The target is a ribbon-helix-helix protein CopG domain-containing protein, possibly just one domain of it.

Target sequence: MSAGTPRHTIRVSDELWNEAHRKAVREGTSVSELIRIRLREYVAAPVEHRHTIADSLVYLVPHAFNDLHGPAAGTVELPLHLDWGPETSYTVVDDGSCSVLYQLTLQNSGSIEEICRIVHPARLTALWPTMILPARCRQLWENTFPQLPATREAKEHRSWTTLSA

Starting nanobody, numbered sequentially along the chain: QVQLQESGGGLVQAGGSLRLSCVASGRLSSNTFTVWFRQAPGKERKFVAAINDGGTFYAESVKGRFTISRDNAKNTVHLQMNSLKPEDTAVYYCHSLDFLRKKGYWGKGTQVTVSS

Structure prediction before any mutation:
Amino acid sequence: MSAGTPRHTIRVSDELWNEAHRKAVREGTSVSELIRIRLREYVAAPVEHRHTIADSLVYLVPHAFNDLHGPAAGTVELPLHLDWGPETSYTVVDDGSCSVLYQLTLQNSGSIEEICRIVHPARLTALWPTMILPARCRQLWENTFPQLPATREAKEHRSWTTLSA
Amino acid sequence: QVQLQESGGGLVQAGGSLRLSCVASGRLSSNTFTVWFRQAPGKERKFVAAINDGGTFYAESVKGRFTISRDNAKNTVHLQMNSLKPEDTAVYYCHSLDFLRKKGYWGKGTQVTVSS
Repeated sequence: MSAGTPRHTIRVSDELWNEAHRKAVREGTSVSELIRIRLREYVAAPVEHRHTIADSLVYLVPHAFNDLHGPAAGTVELPLHLDWGPETSYTVVDDGSCSVLYQLTLQNSGSIEEICRIVHPARLTALWPTMILPARCRQLWENTFPQLPATREAKEHRSWTTLSA
Repeated sequence: QVQLQESGGGLVQAGGSLRLSCVASGRLSSNTFTVWFRQAPGKERKFVAAINDGGTFYAESVKGRFTISRDNAKNTVHLQMNSLKPEDTAVYYCHSLDFLRKKGYWGKGTQVTVSS
């Protein structure tokens, strides 16, 4: 019941709206209630805490490192929901291109299966020390996979404004 | 919808400098990763440099010669290219990855030609 509450309008893509609506119905709630909850959380957050959107995002991590089976060579095309444009191809043998592909995939994918299909375990391990990831994303992956290098110590000794190979 | 536009390309002699700019026409989210790629004729597209709130990253072939920077007030990313070599000749593309919106955007490219 919304007696006395003013209405406000937001612009939202059909894809996001429909997915949110379906999930809300399955959980016994509404998109409007979800929005109110998130706004209350935002308003209640301490002002002195610099909250970045990246720090609050949900990051998916596979259950096992051996589940990663992406290509080690050639070109990967990303689905439109991960990247935009008529051509979203990344060459995996180029470390820079592959690093961008993995950073996009780890941060933006909506399924563990998709991550496992795109990411190669040896390529990820080799690139990990130089990938630029939100701290929470990096911590979740490192906590789950001891195979990944101890990149936090190496990064603490390097400038974030310049990375050397 | 965000649109990216590159500028600053052109013809320059080896050893010279150029400054590329990538301007976003719409508002990008705070969680945006901007990347420069380049593509020489008949070759695959290659990473050049990237920047986000946490730092910068460079391809080995341009390290020490190129500098990426961001001007958030102007919604612009720059690529300062010094000590240019003929092998730097390519079309340079700006690519912005907006992780909040889960979208990437490409510019149309700007030609850089380095003559000996």

All structures and outcomes here are computed by a structure prediction model, and none is measured in an assay.

## Variant 1: H95F+K102E+G104I

H95F+K102E+G104I is a predicted loss for binding against the starting design, which remains the reference for later comparisons. In the reference, CDR3 residue H95 hydrogen-bonds to target D83 and Y90, K102 rests against target N108, and G104 grazes target W84. The variant cannot be placed reliably, so its contacts are unknown. Phenylalanine cannot make histidine's hydrogen bonds, but the charge reversal or the bulk replacing glycine could also be responsible.

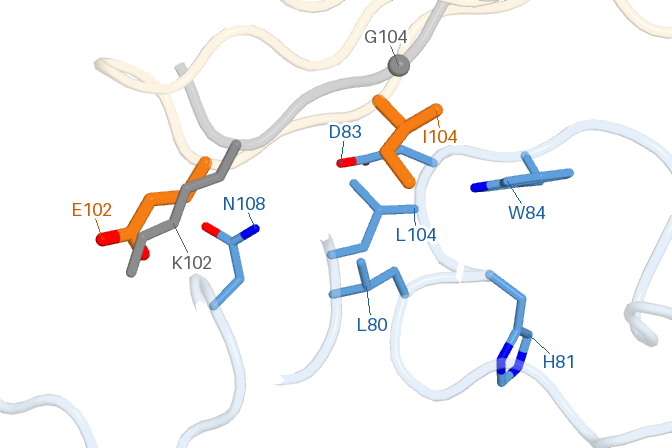
K102E and G104I near target D83, W84 and N108, with old side chains in gray, new ones in orange and target residues in blue. These views use one predicted model apiece and draw its polar contacts as dashes; the description keeps to bonds found in a majority of the models.

## Variant 2: F33V+F57I+L100R

Applied to the reference, F33V+F57I+L100R is predicted to disfavor binding and is dropped. Binder F33 in CDR1 lies against target Q103 and I132, F57 in CDR2 against target T130 and I132, and L100 in CDR3 against target I53. The model finds no convincing arrangement for the variant. Shrinking both rings around target I132 may remove too much surface, though the new arginine's effect cannot be separated out.

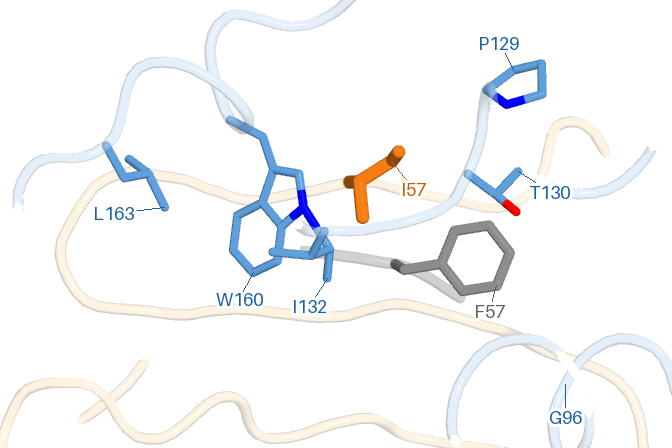
F57I beside target P129, T130 and I132.

## Variant 3: S30D

With S30D, predicted target binding is about preserved, and the reference is unchanged. Neither serine nor aspartate at this CDR1 position keeps a consistent contact with the target, so the added charge apparently has little to act on.

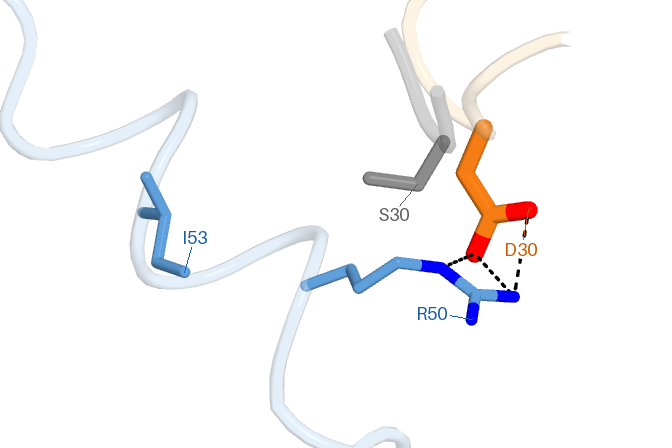
S30D with target R50 and I53.

## Variant 4: N52Y+G55Q+F57K

By the model's reckoning, N52Y+G55Q+F57K is a stronger binder than the reference and replaces it. All three mutations are in CDR2, and the binder repositions. Y52 lies against target I132, which asparagine only brushed. K57 keeps the old phenylalanine's contact with I132 and adds hydrogen bonds to target T130 and its backbone. Q55 has no lasting contact, where glycine skimmed I132.

Lysine plausibly suits this spot because its carbon chain can cover a hydrophobic residue while its amine reaches oxygen atoms. Still, the credit belongs to the three mutations as a set.

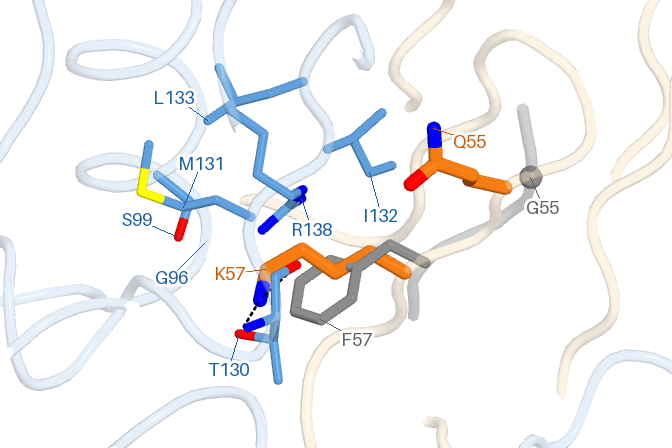
F57K and G55Q near target T130, M131, I132 and L133.

## Variant 5: Q55Y

Q55Y is a computed loss for binding and is not kept. The tyrosine meets target R158, whereas glutamine had no regular partner, and the binder moves. The extra contact does not explain the loss, although the new placement may fit less well overall.

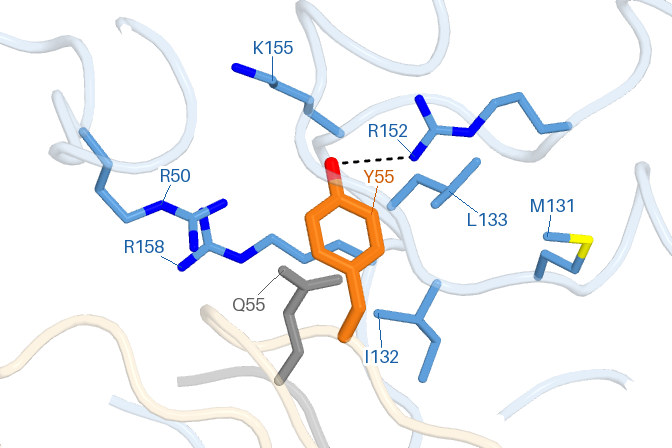
Q55Y with target I132, L133 and R158.

## Variant 6: K102R

Applied to the reference, K102R is roughly binding-neutral in the prediction, so lysine stays. Binder K102 makes glancing contact with target W84 and N108, while arginine sits more firmly against N108. Both are long and positively charged, and they appear interchangeable here.

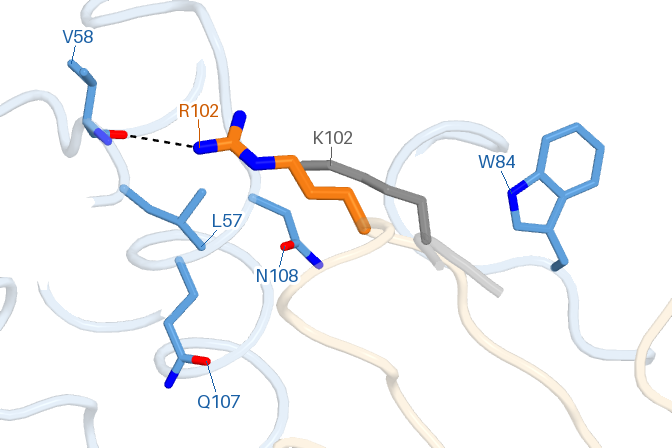
K102R near target W84, Q107 and N108.

## Variant 7: L97A

With L97A, predicted target binding is greatly enhanced, and this variant becomes the reference. In CDR3, the leucine contacted target L104, whereas alanine contacts target W84 as the binder resettles. Binder F33 now reaches target L104, binder V35 meets target W84, and binder Q55 hydrogen-bonds to the backbone of target L133.

A likely reading is that leucine holds the surfaces apart, and a methyl group lets the surrounding residues close in.

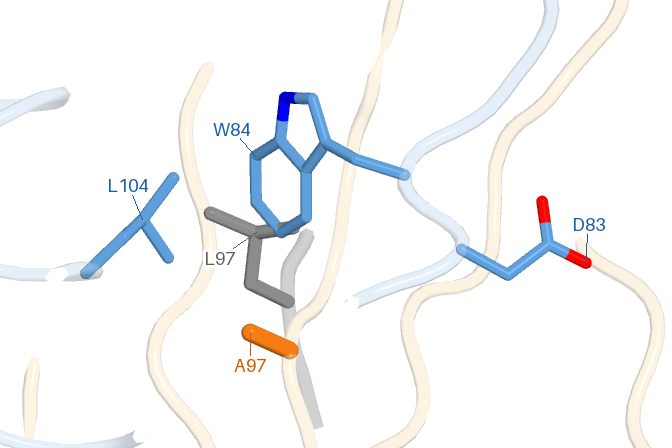
L97A beside target D83, W84 and L104.

## Variant 8: F99Y

By the model's reckoning, F99Y is a much weaker binder than the reference and is discarded. F99 in CDR3 nestles against target L104, Q107 and N108, but tyrosine contacts target L57 instead. In the altered complex, binder K57 gains contact with target I132, while binder F33 leaves target L104. Binder V35 loses target W84, as does the hydrogen bond from binder H95. The added hydroxyl may not fit where the phenyl ring sits.

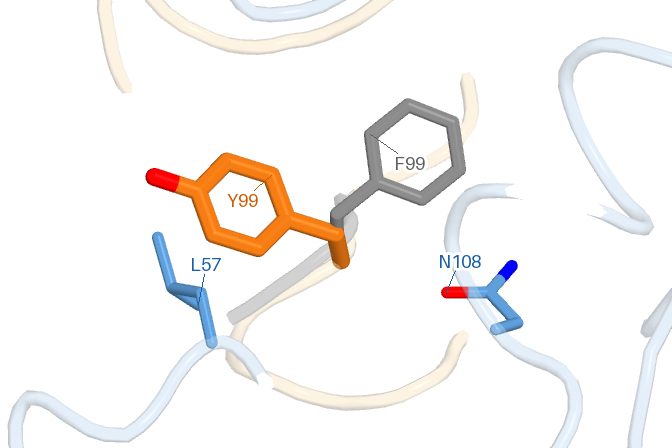
F99Y near target L57 and N108, with the old binder laid onto the new pose.

## Variant 9: F99L

F99L is a large predicted loss for binding, so phenylalanine stays. Leucine gives up target L104 and only skims Q107 and N108. The binder shifts, bringing its K57 against target I132 but separating its V35 and H95 from target W84 and its R45 from target E87. Hydrophobicity alone seems insufficient without the ring's reach and flat face.

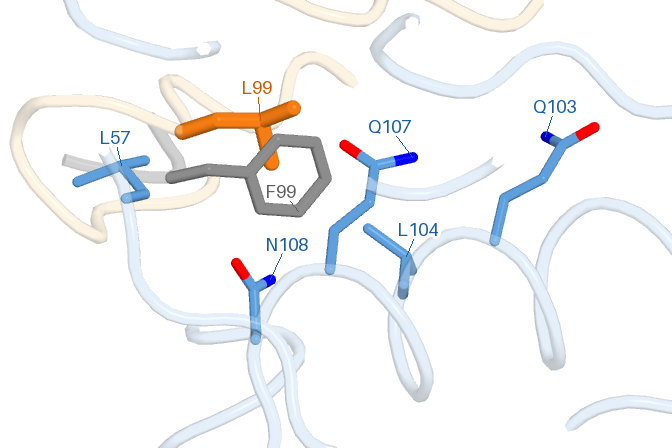
F99L with target L104, Q107 and N108.

## Variant 10: Y52N+Q55G+K57Y

Applied to the reference, Y52N+Q55G+K57Y is predicted to disfavor binding strongly and is dropped. In the reference, binder Y52 spans target I132, L133 and P134, and Q55 touches I132 and bonds to the L133 backbone. Binder K57 touches target S99 and hydrogen-bonds to T130 and its backbone.

The variant restores the starting residues at 52 and 55 and a ring at 57, and it has no dependable placement. This supports the value of the CDR2 set without singling out a member.

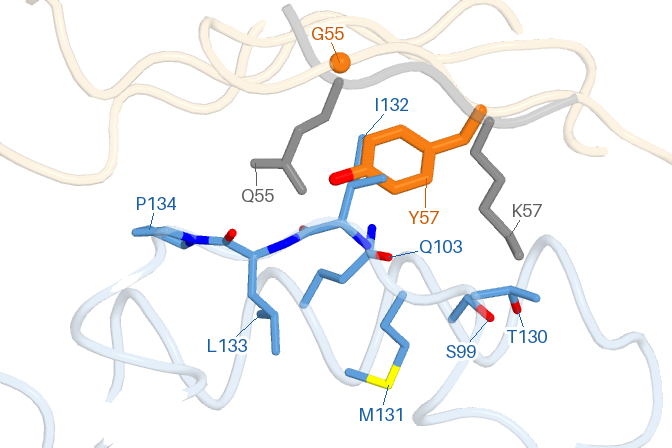
K57Y and Q55G near target S99, T130, I132 and L133, with the variant laid onto the earlier design's pose.

## Variant 11: F99W

With F99W, predicted target binding is sharply diminished, and the reference stands. Of phenylalanine's partners, tryptophan keeps only target Q107. The rearranged binder gains a salt bridge from R45 to target E87, a hydrogen bond from H95 to target D83, and contact between K103 and target W84. However, binder F33 loses target L104, and binder V35 and H95 lose W84. With larger, smaller and more polar replacements all faring badly, the site appears to select for phenylalanine's shape.

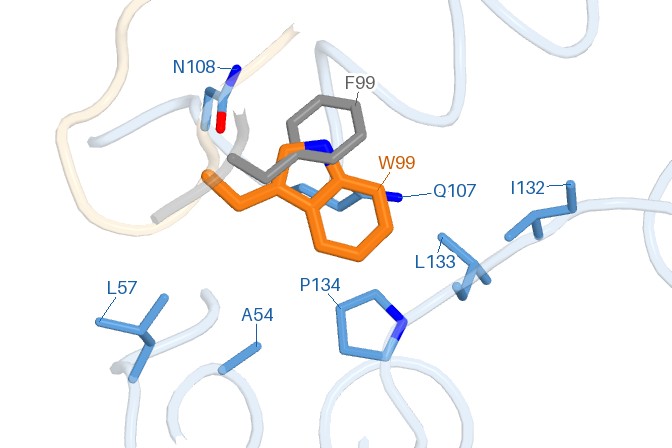
F99W near target L57, Q107 and N108.

## Variant 12: F33M

By the model's reckoning, F33M is a stronger binder than the reference and is carried forward. Phenylalanine touched target V100, Q103, L104 and I132, and methionine keeps only V100 and Q103. As the binder adjusts, framework F37 settles against target Y90 and S97, and framework E44 against target T91. Binder V35 loses target W84, Y52 loses target P134, and Q55 loses its bond to the target L133 backbone.

The contacts give no clear explanation, but a flexible side chain against this target helix may let the framework seat better.

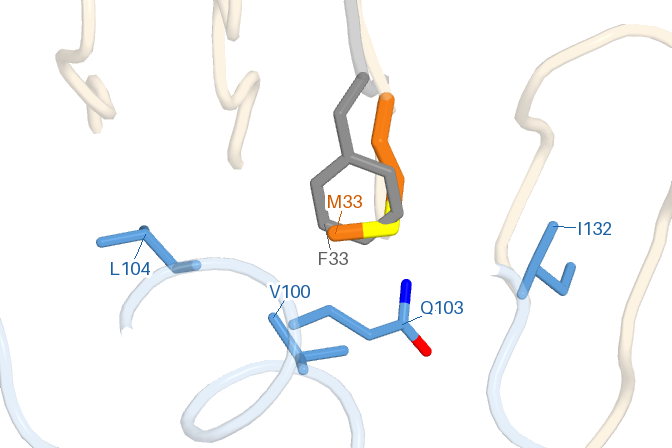
F33M beside target V100, Q103, L104 and I132.

## Variant 13: N31Y+K57R+F99L

N31Y+K57R+F99L is a large computed loss for binding and is not kept. Binder N31 brushed target L57, and tyrosine finds no stable partner. Binder R57 retains lysine's bond to the target T130 backbone and its contact with I132, and also leans on T130. Binder L99 keeps only target Q107, where phenylalanine also covered Q103, L104 and N108.

The binder moves, breaking hydrogen bonds from its R45 to target E87 and T91 and from its Y52 to target Q107. F99L is the main suspect, given its earlier result.

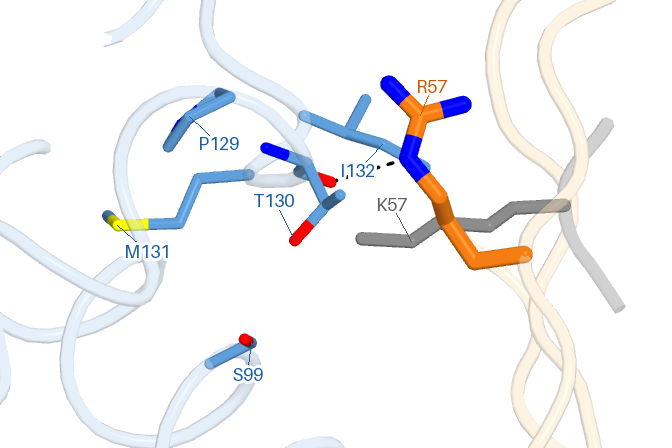
K57R with target S99, T130 and I132.

## Variant 14: F99L

Applied to the M33-containing reference, F99L alone is predicted to disfavor binding strongly and is discarded. Leucine again retains only target Q107. Binder K57 settles against target T130 in the changed complex, but binder H95 loses its hydrogen bonds to target D83 and Y90, and binder R45 its backbone bond to target T91. F99L is therefore enough for a large loss without N31Y or K57R.

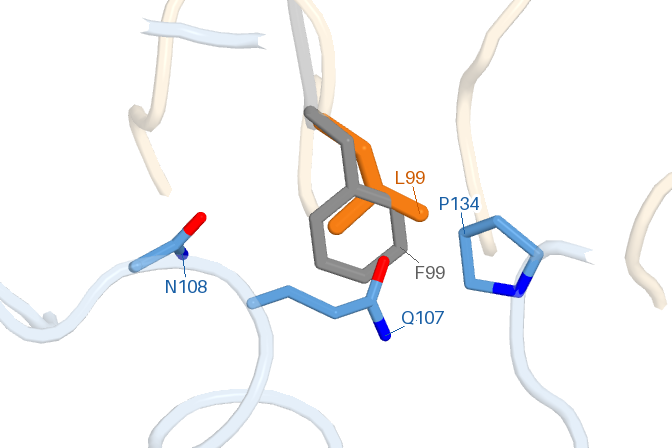
F99L near target Q107, N108 and P134, with the old binder laid onto the new pose.

## Variant 15: Y52L+A97L+F99V

With Y52L+A97L+F99V, predicted target binding is diminished, and the reference stays. Binder L52 lies along target I132, L133 and P134 but lacks tyrosine's hydrogen bond to Q107. Binder L97 extends beyond alanine's partner, target L104, to Q107 and N108, while V99 only grazes these two and target L57.

With the binder displaced, its M33 gains target L104 and I132, and its Q55 bonds to the target L133 backbone. Binder F37 loses target S97, and R45 loses its salt bridge and hydrogen bond to target E87. Leucine at 97 may partly fill the space left by F99, but the three effects cannot be separated.

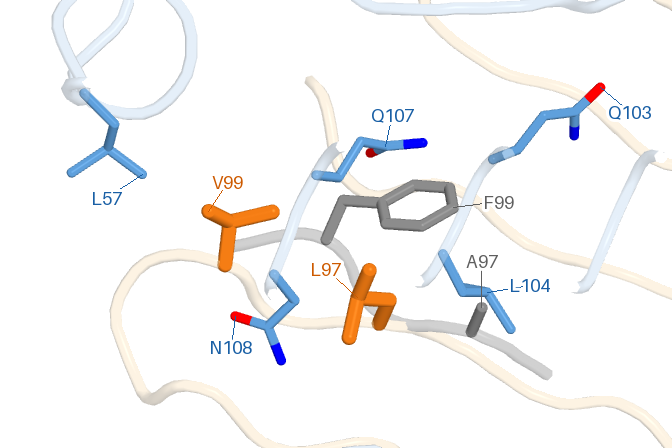
F99V and A97L near target Q103, L104, Q107 and N108.

## Variant 16: N31D+V35P+K103P

By the model's reckoning, N31D+V35P+K103P is about as good a binder as the reference, which is retained. Binder D31 lacks asparagine's faint contact with target L57, and P35 holds target V100 more loosely than valine did. In CDR3, P103 fits against the target loop from H81 to W84, which lysine only skimmed.

The binder reorients, with M33, E44 and A50 gaining target I132, T75 and W160, respectively. Binder M33, F37 and F47 lose target Q103, Y90 and V100, respectively. These gains and losses may simply offset one another.

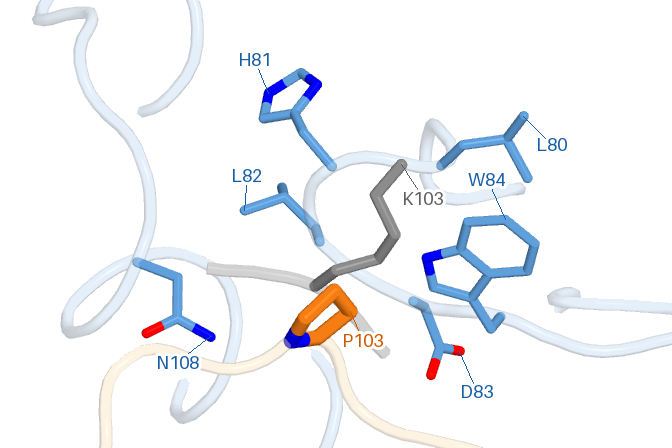
K103P beside target H81, L82, D83 and W84.

## Variant 17: M33V

M33V is a large predicted loss for binding and is dropped. Methionine lies against target V100 and Q103, whereas the valine variant cannot be positioned with any confidence. Short, branched valine probably lacks the reach of methionine or phenylalanine, which suggests that F33V contributed to the result of variant 2.

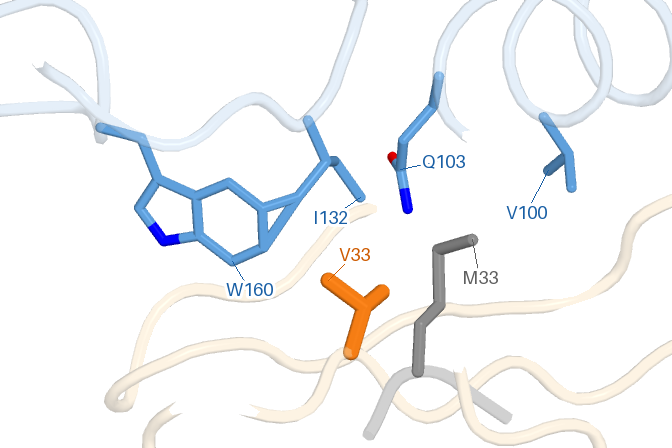
M33V near target V100, Q103 and I132.

## Final design and target preferences

The best design is variant 12, carrying F33M+N52Y+G55Q+F57K+L97A. It is predicted to bind far better than the starting design, with moderate confidence in the modelled interface.

Final sequence: QVQLQESGGGLVQAGGSLRLSCVASGRLSSNTMTVWFRQAPGKERKFVAAIYDGQTKYAESVKGRFTISRDNAKNTVHLQMNSLKPEDTAVYYCHSADFLRKKGYWGKGTQVTVSS

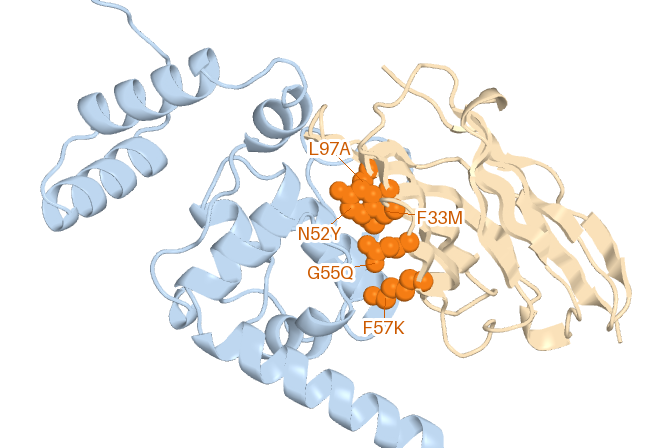
The whole final complex, with the target in pale blue, the binder in pale orange and side chains that differ from the start as orange spheres.

At the target's helical surface of V100, Q103, L104, Q107 and N108, the predictions favor phenylalanine at binder 99, small alanine at 97 and long, flexible methionine at 33. Around target T130 and I132, they favor binder Y52, Q55 and K57 as a set, combining nonpolar contact with hydrogen bonding.

The rest of the modelled interface involves binder H95 and W106 hydrogen-bonding to target D83, H95 to Y90, and the backbone of G104 and W106 to W84. Framework R45 pairs with target E87, while framework F37 and F47 cover target V100. None of these is mutated alone, so their individual importance is untested.

The predictions tolerate aspartate at binder 30 and arginine at 102. They argue against valine at 33, tyrosine at 55, leucine at 97 and, most consistently, replacing F99.